The binder covers a surface of the Pseudanabaena type II toxin-antitoxin system HigB family toxin made up of the N-terminal strand, the helices that follow it and a neighbouring strand from later in the chain. Hydrophobic side chains lie here among several lysines and arginines.

Target sequence: MNIIFSRKLENFYANHPKSKNLLRSWSKRIQNISPKHFVELREFFQQADQVGELTVFNIGSNYRLIAQIDYESQKIIIREVLPHKEYERSKWKKQ

Starting antibody Fv: VH: EVQLVESGGGLVQPGGSLRLSCAASGYTIDDYFMNWVRQAPGKGLEWVGMIHEFFEYLRYNQKFKDRFTISVDKSKNTLYLQMNSLRAEDTAVYYCARDIEGGDGTALAYWGQGTLVTVSS VL: DIQMTQSPSSLSASVGDRVTITCRASKTVLSFLAWYQQKPGKAPKLLIYSASSLQSGVPSRFSGSGSGTDFTLTISSLQPEDFATYYCQQLFDPPLTFGQGTKVEIK

The two are predicted to dock like this:
């Protein structure tokens, strides 16, 4: 899939250095797959969750990446990266 | 301070090769998107390609993909553009540019002064 | 590839004029659009990013608006230093294409 990076990604791992290699591993995996829908995506990311039109990835145990995926165009837009504690307190589930 | 300095431009014959360099200072080059943009004399801006070395993310304008190669040497904090099979229409000023820091979008916030490549027929 | 079309290709204006330049994308680019200023013999300078955000150090007379396919750069009161060529660029989908440019000349 083609990743549309956000400046928030670079800012996040600058402030959370332990996430940097985890995000790199996530990026490499995304770049090497072409799932046609969420069910196929879950074959590669078993803990991925679909929340409305957004997809939530686990980045290790402590971080979450929120993306918008267009399966037809094979684009993935990074919307937010945050600590899992902040994700659990957030309003992301209603967007 | 972010600074970008291009070098390696010059006169080359059609069919020849040239490697452009972009020496970066004030930041770690592999942590940001680095871009090559060119401008033919009296013409507009044309995007050549981009690399994020750390994420191994590399994209080309497809018209250049078979002839141009973008790379980073992180030990020298330097971006490269290898140009092969040069043509007269490749005559341009070549800029390197780094993406913006912060915000929700992408943009080319830092530019070098450019290096001129002349391909004479 | 997403085509970026600027309008007009050139314009003549006087100091103090309000200048509006438009940029249209052939497909939606959401808000991933930037505006640049370029003077002869110089590198481009970023003015606006994310369609409407003003880059640090850029005068407040510059503003950007729009989303999706239709975008506008506005100079509220043209100054002598604003005579230049202006480019839009989409940063949504590679190749990250530029518009053809708009030359702003003194009347």
């Amino acid at each position: 899939m083609n990743i549309i990076f956000s400046r928030k990604l670079e800012n996040f791992y600058a402030n959370h250095p332990k996430s940097k290699n985890l995000l790199r591993s996530w990026s490499k995996r995304i770049q090497n797959i072409s799932p046609k829908h969420f069910v196929e995506l879950r074959e590669f990311f078993q803990q991925a969750d679909q929340v409305g039109e957004l997809t939530v990835f686990n980045i290790g145990s402590n971080y979450r990446l929120i993306a918008q995926i267009d399966y037809e165009s094979q684009k993935i837009i990074i919307r937010e990266v945050l600590p899992h504690k902040e994700y659990e307190r957030s309003k992301w589930k209603k967007q | 301070e972010v600074q970008l300095v291009e070098s390696g431009g010059g006169l080359v014959q059609p069919g020849g090769s040239l490697r452009l360099s972009c020496a970066a200072s004030g930041y770690t080059i592999d942590d940001y998107f680095m871009n090559w943009v060119r401008q033919a004399p009296g013409k507009g801006l044309e995007w050549v390609g981009m690399i994020h070395e750390f994420f191994e993310y590399l994209r080309y304008n497809q018209k250049f993909k078979d002839r141009f190669t973008i790379s980073v040497d992180k030990s020298k904090n330097t971006l490269y553009l290898q140009m092969n099979s040069l043509r007269a229409e490749d005559t341009a000023v070549y800029y390197c540019a780094r993406d913006i820091e912060g915000g929700d979008g992408t943009a080319l916030a830092y530019w070098g002064q450019g290096t001129l490549v002349t391909v004479s027929s | 590839d997403i085509q970026m079309t600027q309008s007009p290709s050139s314009l003549s204006a006087s100091v103090g004029d309000r200048v509006t330049i438009t940029c249209r994308a052939s497909k939606t680019v959401l808000s991933f659009l930037a505006w640049y200023q370029q003077k002869p013999g110089k590198a481009p300078k970023l003015l606006i990013y994310s369609a409407s955000s003003l880059q640090s150090g850029v005068p407040s007379r510059f503003s950007g608006s729009g989303s999706g396919t239709d975008f506008t750069l506005t100079i509220s009161s043209l100054q002598p230093e604003d005579f230049a060529t202006y480019y839009c660029q989409q940063l949504f989908d590679p190749p990250l294409t530029f518009g053809q440019g708009t030359k702003v000349e003194i009347k």

Numbering is sequential along each chain rather than by an antibody scheme. Binder residues are marked heavy or light, and unmarked residues belong to the target. All structures and binding effects described here are computed predictions, not laboratory measurements. Each candidate is made from the baseline, the best design so far, and compared with it.

The first candidate, heavy F54D, replaces a CDR-H2 phenylalanine that rests against K20 and R24 and hydrogen-bonds to R24 through its backbone. Predicted affinity is much lower, and the complex cannot be modelled reliably. Aspartate complements these residues in charge, but probably cannot cover their long aliphatic stems as the ring does.

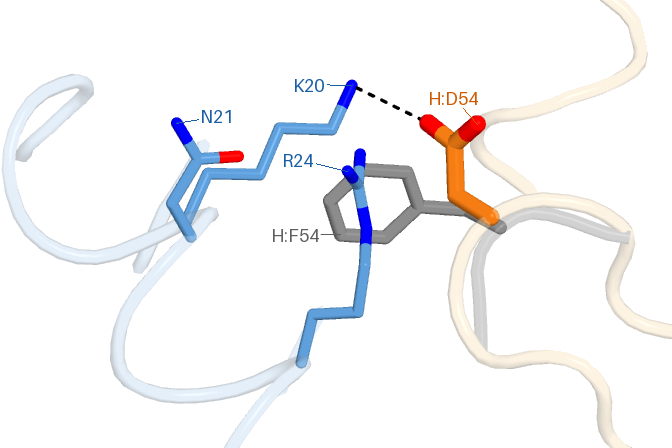
Heavy F54D beside K20, N21 and R24, with the old side chain gray, the new one orange and target residues blue. Dashes in these pictures mark polar contacts in a single prediction; only those that persist from model to model count as bonds in the text.

Heavy D104A removes a CDR-H3 carboxylate that forms a salt bridge with K8. Predicted affinity is about the same, so the baseline stands. Alanine lies against F5 and heavy F54 picks up N21, while heavy D99 loses its salt bridge with R7. The added packing may offset the lost charge pairs.

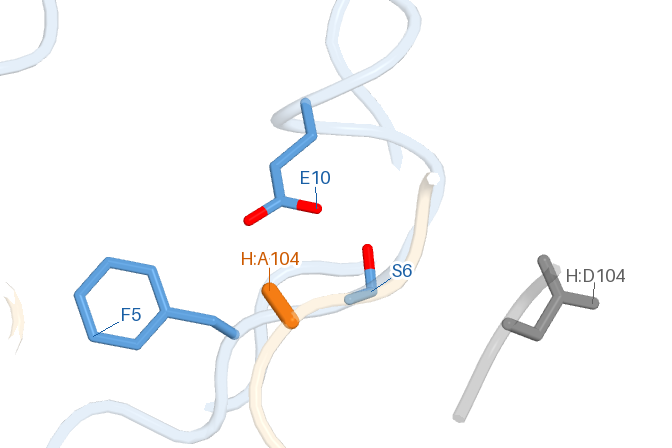
Heavy D104A with F5, S6 and E10, the old binder overlaid on the new pose.

In CDR-H2, heavy E56D shortens a glutamate that pairs with R24 and K28 and lies along K28. This leaves predicted affinity essentially unchanged and is not kept. Aspartate only grazes K28 and Q31, suggesting that these salt bridges contribute little overall.

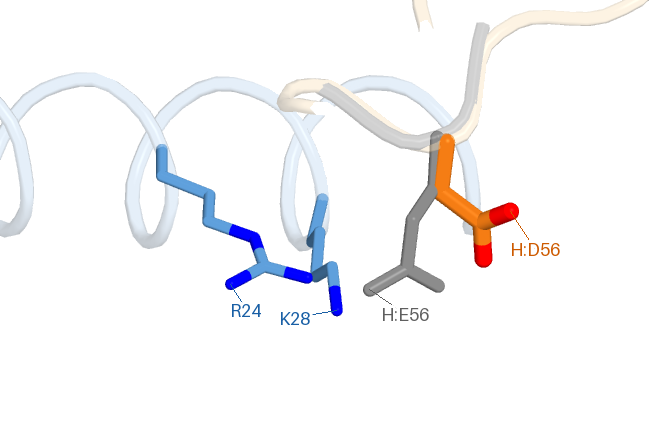
Heavy E56D with R24 and K28.

Heavy F54L puts a branched aliphatic side chain in place of the ring on K20 and R24. Predicted affinity is lower. There is no dependable pose to inspect, but hydrophobicity alone seems an incomplete replacement for a broad aromatic face.

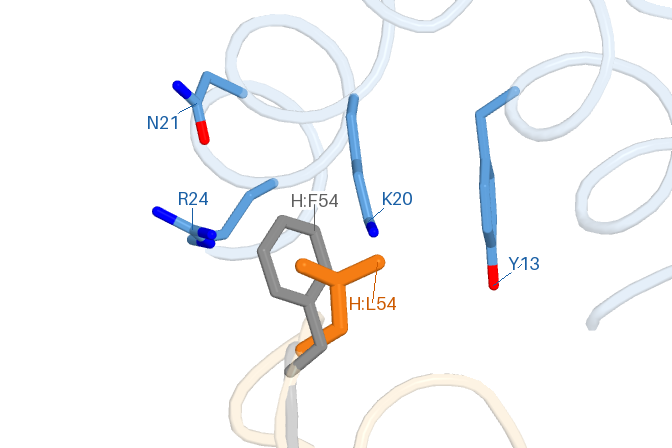
Heavy F54L with Y13, K20, N21 and R24.

Heavy F54N exchanges the same ring over K20 and R24 for a small neutral amide. The result is far lower predicted affinity and an uncertain binding position. Aspartate's charge is therefore unlikely to be the whole reason for its earlier result.

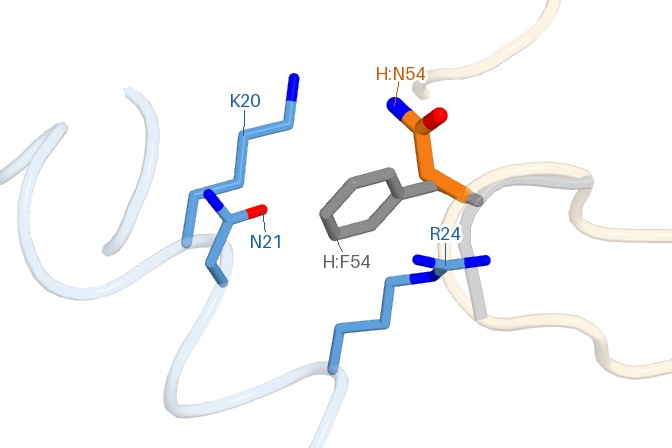
Heavy F54N overlaid on the baseline pose, with K20, N21 and R24.

Heavy G103T/light F92P changes a CDR-H3 glycine that brushes S6, R7, K8 and N11, together with a CDR-L3 phenylalanine that leans on K75. The pair has much lower predicted affinity and no trustworthy pose. Both substitutions could restrict their loops, and proline also removes an aromatic contact, but their effects cannot be separated.

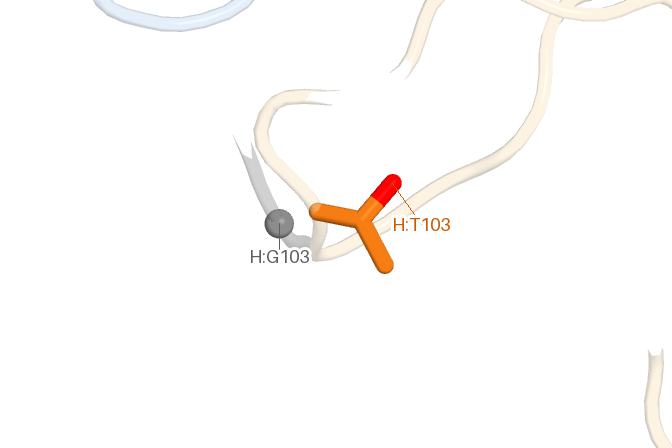
Heavy G103T, with no target residue near enough to be drawn.

Heavy G103F alters only that glycine at the edge of S6, R7, K8 and N11. Predicted affinity is again far lower, and the binder cannot be placed with confidence. The loop may lack room for a ring, or may need glycine's flexibility in this pose.

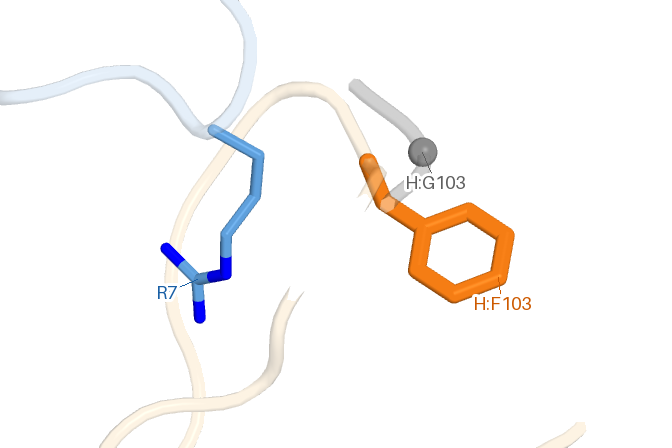
Heavy G103F beside R7.

Heavy G103Y/heavy G105Q replaces the same glycine and a second one in faint contact with R7. Much lower predicted affinity follows, without a reliable structure. A poorly tolerated ring at heavy 103 would fit this result, though the glutamine may also contribute.

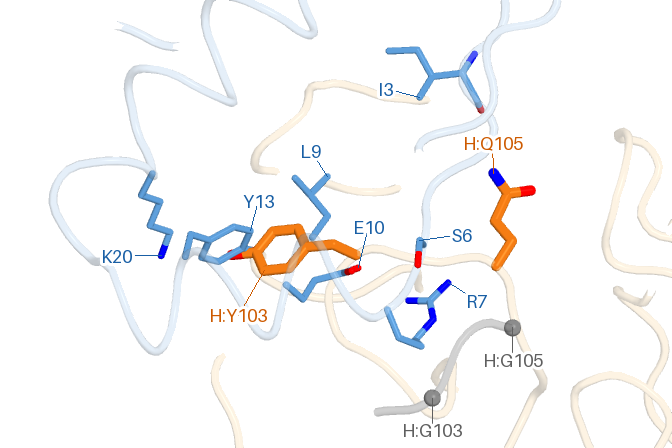
Heavy G103Y/heavy G105Q overlaid on the baseline pose, with I3, S6, R7, L9, E10, Y13 and K20.

Heavy I100Y/heavy D104Q swaps an isoleucine that just reaches R7 and the aspartate paired with K8. Predicted affinity holds roughly level, and neither substitution is retained. Tyrosine finds no lasting contact and glutamine only skims I78 and R79, so the K8 salt bridge again looks dispensable.

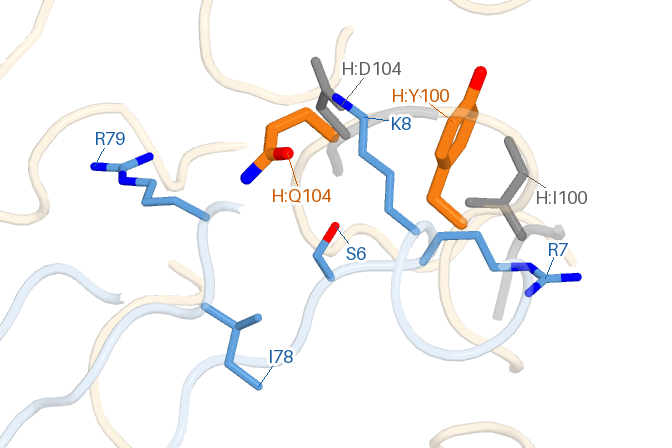
Heavy I100Y/heavy D104Q with S6, R7, K8, I78 and R79.

Heavy F54Q brings a longer amide to the ring's place against K20 and R24. Predicted affinity comes out far lower, with the pose unresolved. All three polar replacements cost more than leucine, which points to a need for nonpolar surface, preferably aromatic.

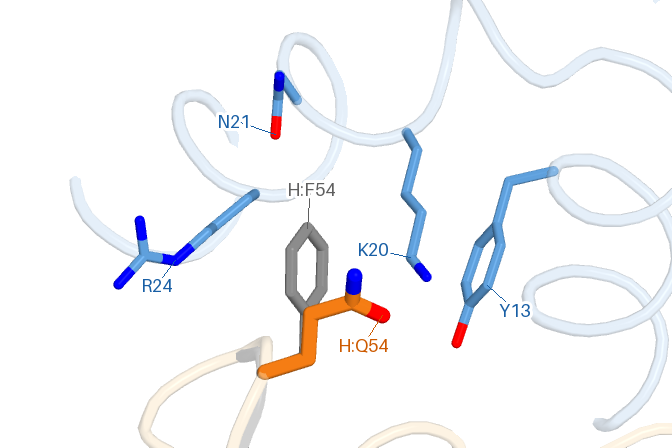
Heavy F54Q overlaid on the baseline pose, with Y13, K20, N21 and R24.

Light F92W enlarges the CDR-L3 ring that leans on K75. Predicted affinity is higher, and this candidate becomes the baseline. Tryptophan keeps K75 and also reaches I4 and I77, although heavy F55 loses contact with F5. The larger indole probably helps by covering hydrophobic surface on both strands.

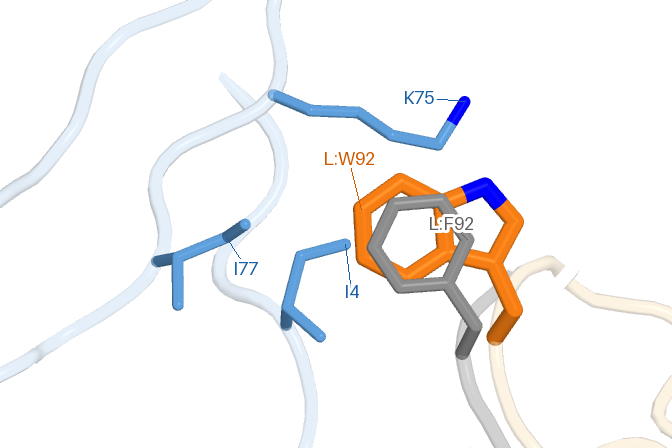
Light F92W with I4, K75 and I77.

Heavy H52Y replaces a CDR-H2 histidine that hydrogen-bonds to E10. Against the new baseline, predicted affinity is lower. Tyrosine meets F5 and hydrogen-bonds to Y13. Heavy Y32 gains contact with E10, heavy F55 with F5 and heavy E101 with R7, while heavy T106 leaves F5. With so much gained, the contacts do not readily explain the decline.

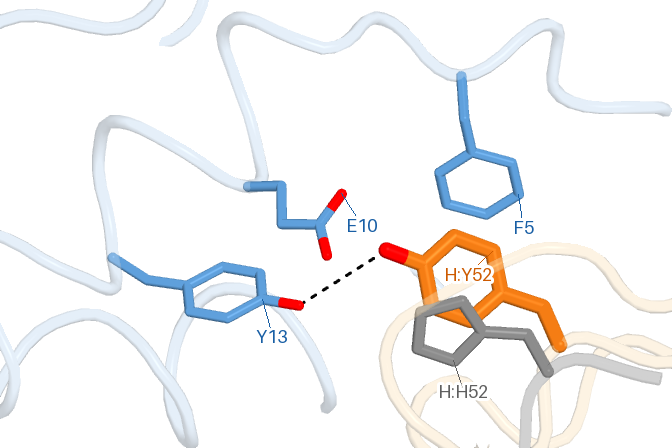
Heavy H52Y with F5, E10 and Y13.

Heavy D104N turns the aspartate paired with K8 into an amide of similar size. Predicted affinity is much higher, and the substitution joins light F92W in the baseline. The pose shifts, with asparagine hydrogen-bonding to the backbone of I3 and F5. Heavy F55 regains F5, heavy E101 settles against R7 and light W92 adds a backbone hydrogen bond to K75, while heavy D31 loses its bond to Y13 and heavy T106 leaves F5. Unlike aspartate, asparagine's side chain can both donate and accept hydrogen bonds, which likely suits exposed backbone. Alanine cannot do this and glutamine may be too long, though both appear only on the earlier baseline.

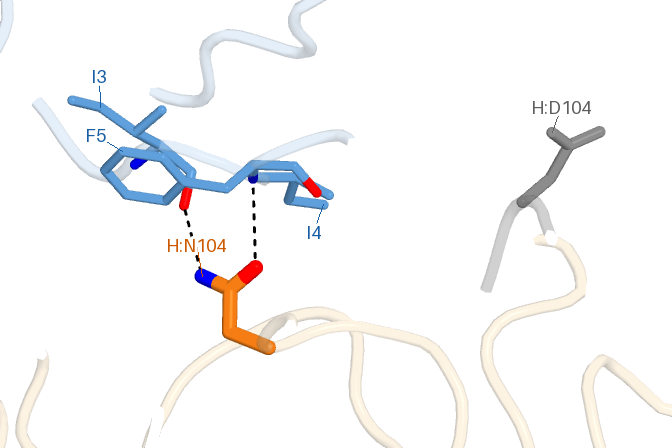
Heavy D104N with I3, I4 and F5, the old binder overlaid on the new pose.

Heavy G103D/light P94E replaces a glycine that now has no stable target contact and a proline on the fringe of N2 and K75. The pair gives higher predicted affinity, and both substitutions are carried forward. Aspartate sits against S6 and forms a salt bridge with R7, whereas glutamate stays as peripheral as proline. The contacts suggest a role for aspartate, but no candidate isolates it. Its small size, its charge and the shifted pose may all distinguish it from earlier replacements of this glycine.

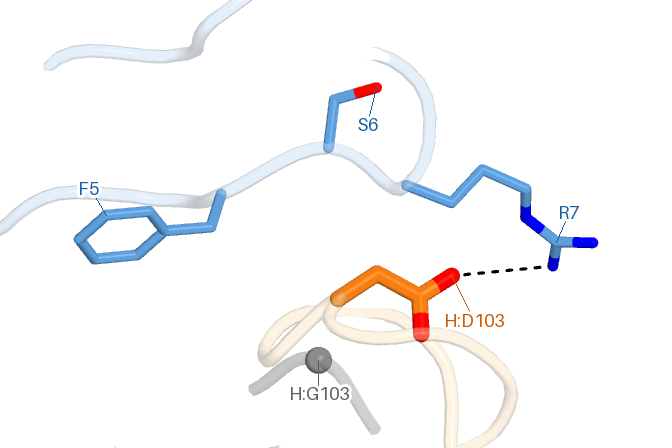
Heavy G103D with F5, S6 and R7.

Heavy H52Y returns on this baseline, where the histidine has no persistent target contact. Once more, predicted affinity is lower. Tyrosine again touches F5 and bonds to Y13, but heavy D103 loses its salt bridge with R7. On both baselines, the larger ring may be disturbing CDR-H3.

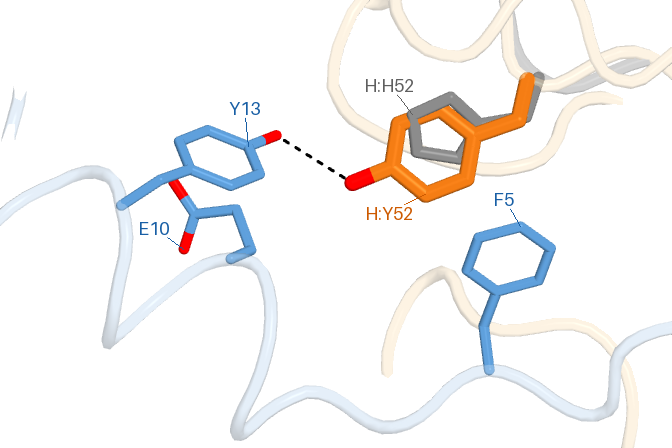
Heavy H52Y on the current baseline, with F5, E10 and Y13.

Heavy H52Y/heavy E101L changes that same histidine along with the CDR-H3 glutamate resting on R7. Predicted affinity is lower than the baseline's. Tyrosine makes its F5 and Y13 contacts, leucine lies among F5, S6, R7 and E10, and the backbones of heavy L101 and heavy G102 bond to R7. However, heavy N104 loses its bonds to I3 and F5, which may outweigh these gains.

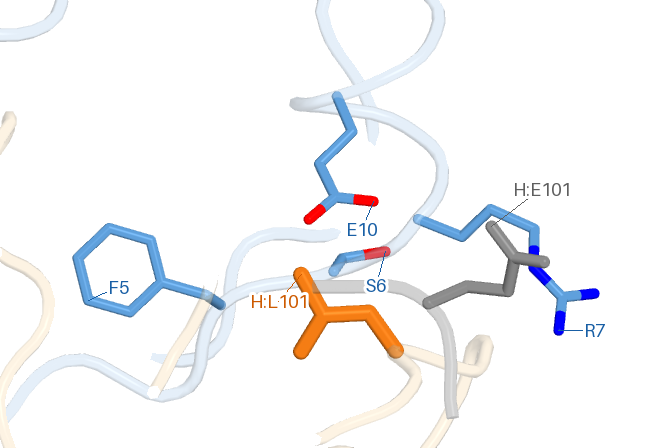
Heavy E101L with F5, S6, R7 and E10.

Heavy E101Q neutralizes the glutamate on R7 while preserving its shape. Predicted affinity is much lower. Glutamine still touches R7, heavy Y32 joins it and heavy H52 bonds to E10, but the heavy D103 salt bridge and the heavy N104 bonds to the target backbone disappear. The charge may help hold CDR-H3 in position for those interactions.

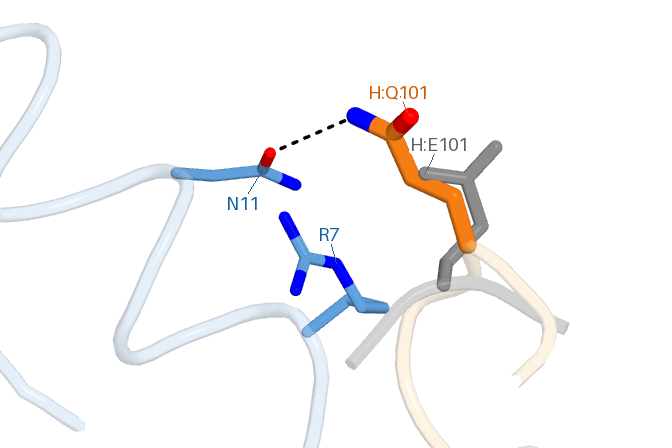
Heavy E101Q with R7 and N11.

The best design overall carries heavy G103D/heavy D104N/light F92W/light P94E. Its predicted affinity is much higher than that of the starting Fv, and its interface is modelled with confidence.

Final sequence: VH: EVQLVESGGGLVQPGGSLRLSCAASGYTIDDYFMNWVRQAPGKGLEWVGMIHEFFEYLRYNQKFKDRFTISVDKSKNTLYLQMNSLRAEDTAVYYCARDIEGDNGTALAYWGQGTLVTVSS VL: DIQMTQSPSSLSASVGDRVTITCRASKTVLSFLAWYQQKPGKAPKLLIYSASSLQSGVPSRFSGSGSGTDFTLTISSLQPEDFATYYCQQLWDEPLTFGQGTKVEIK

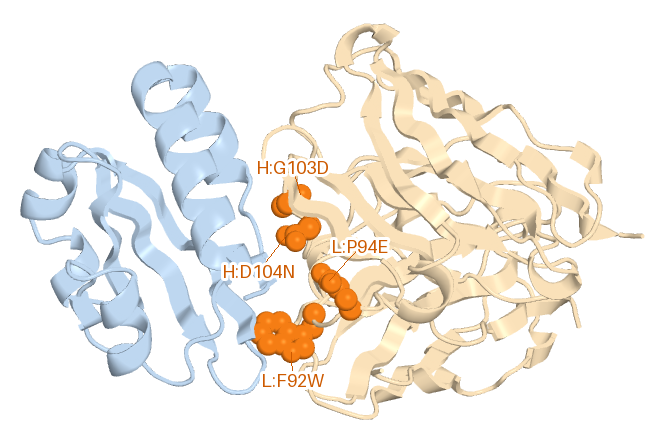
The final complex, with the target pale blue, the binder pale orange and side chains that differ from the start as orange spheres.

Against this target, the predictions favor aromatic cover combined with well-placed polar groups. On the helical side, they prefer phenylalanine at heavy 54, over K20 and R24. Heavy F33, heavy F55 and heavy Y57 gather around F5, though no candidate varies them. Across the strands, tryptophan is favored at light 92, spanning I4, K75 and I77 beside the salt bridge from light D93 to K75. In CDR-H3, the preferred set is asparagine at heavy 104 for the backbone of I3 and F5, glutamate at heavy 101 against R7, and possibly aspartate at heavy 103, which is supported only together with light P94E.

The predictions disfavor polar or aliphatic replacements for heavy F54, tyrosine at heavy 52, loss of the charge at heavy 101 and, at least in the starting pose, rings at heavy 103. The starting salt bridges from heavy E56 and heavy D104 appear expendable, and extra contacts do not raise predicted affinity when CDR-H3 loses its bonds to the target's N-terminal segment in exchange.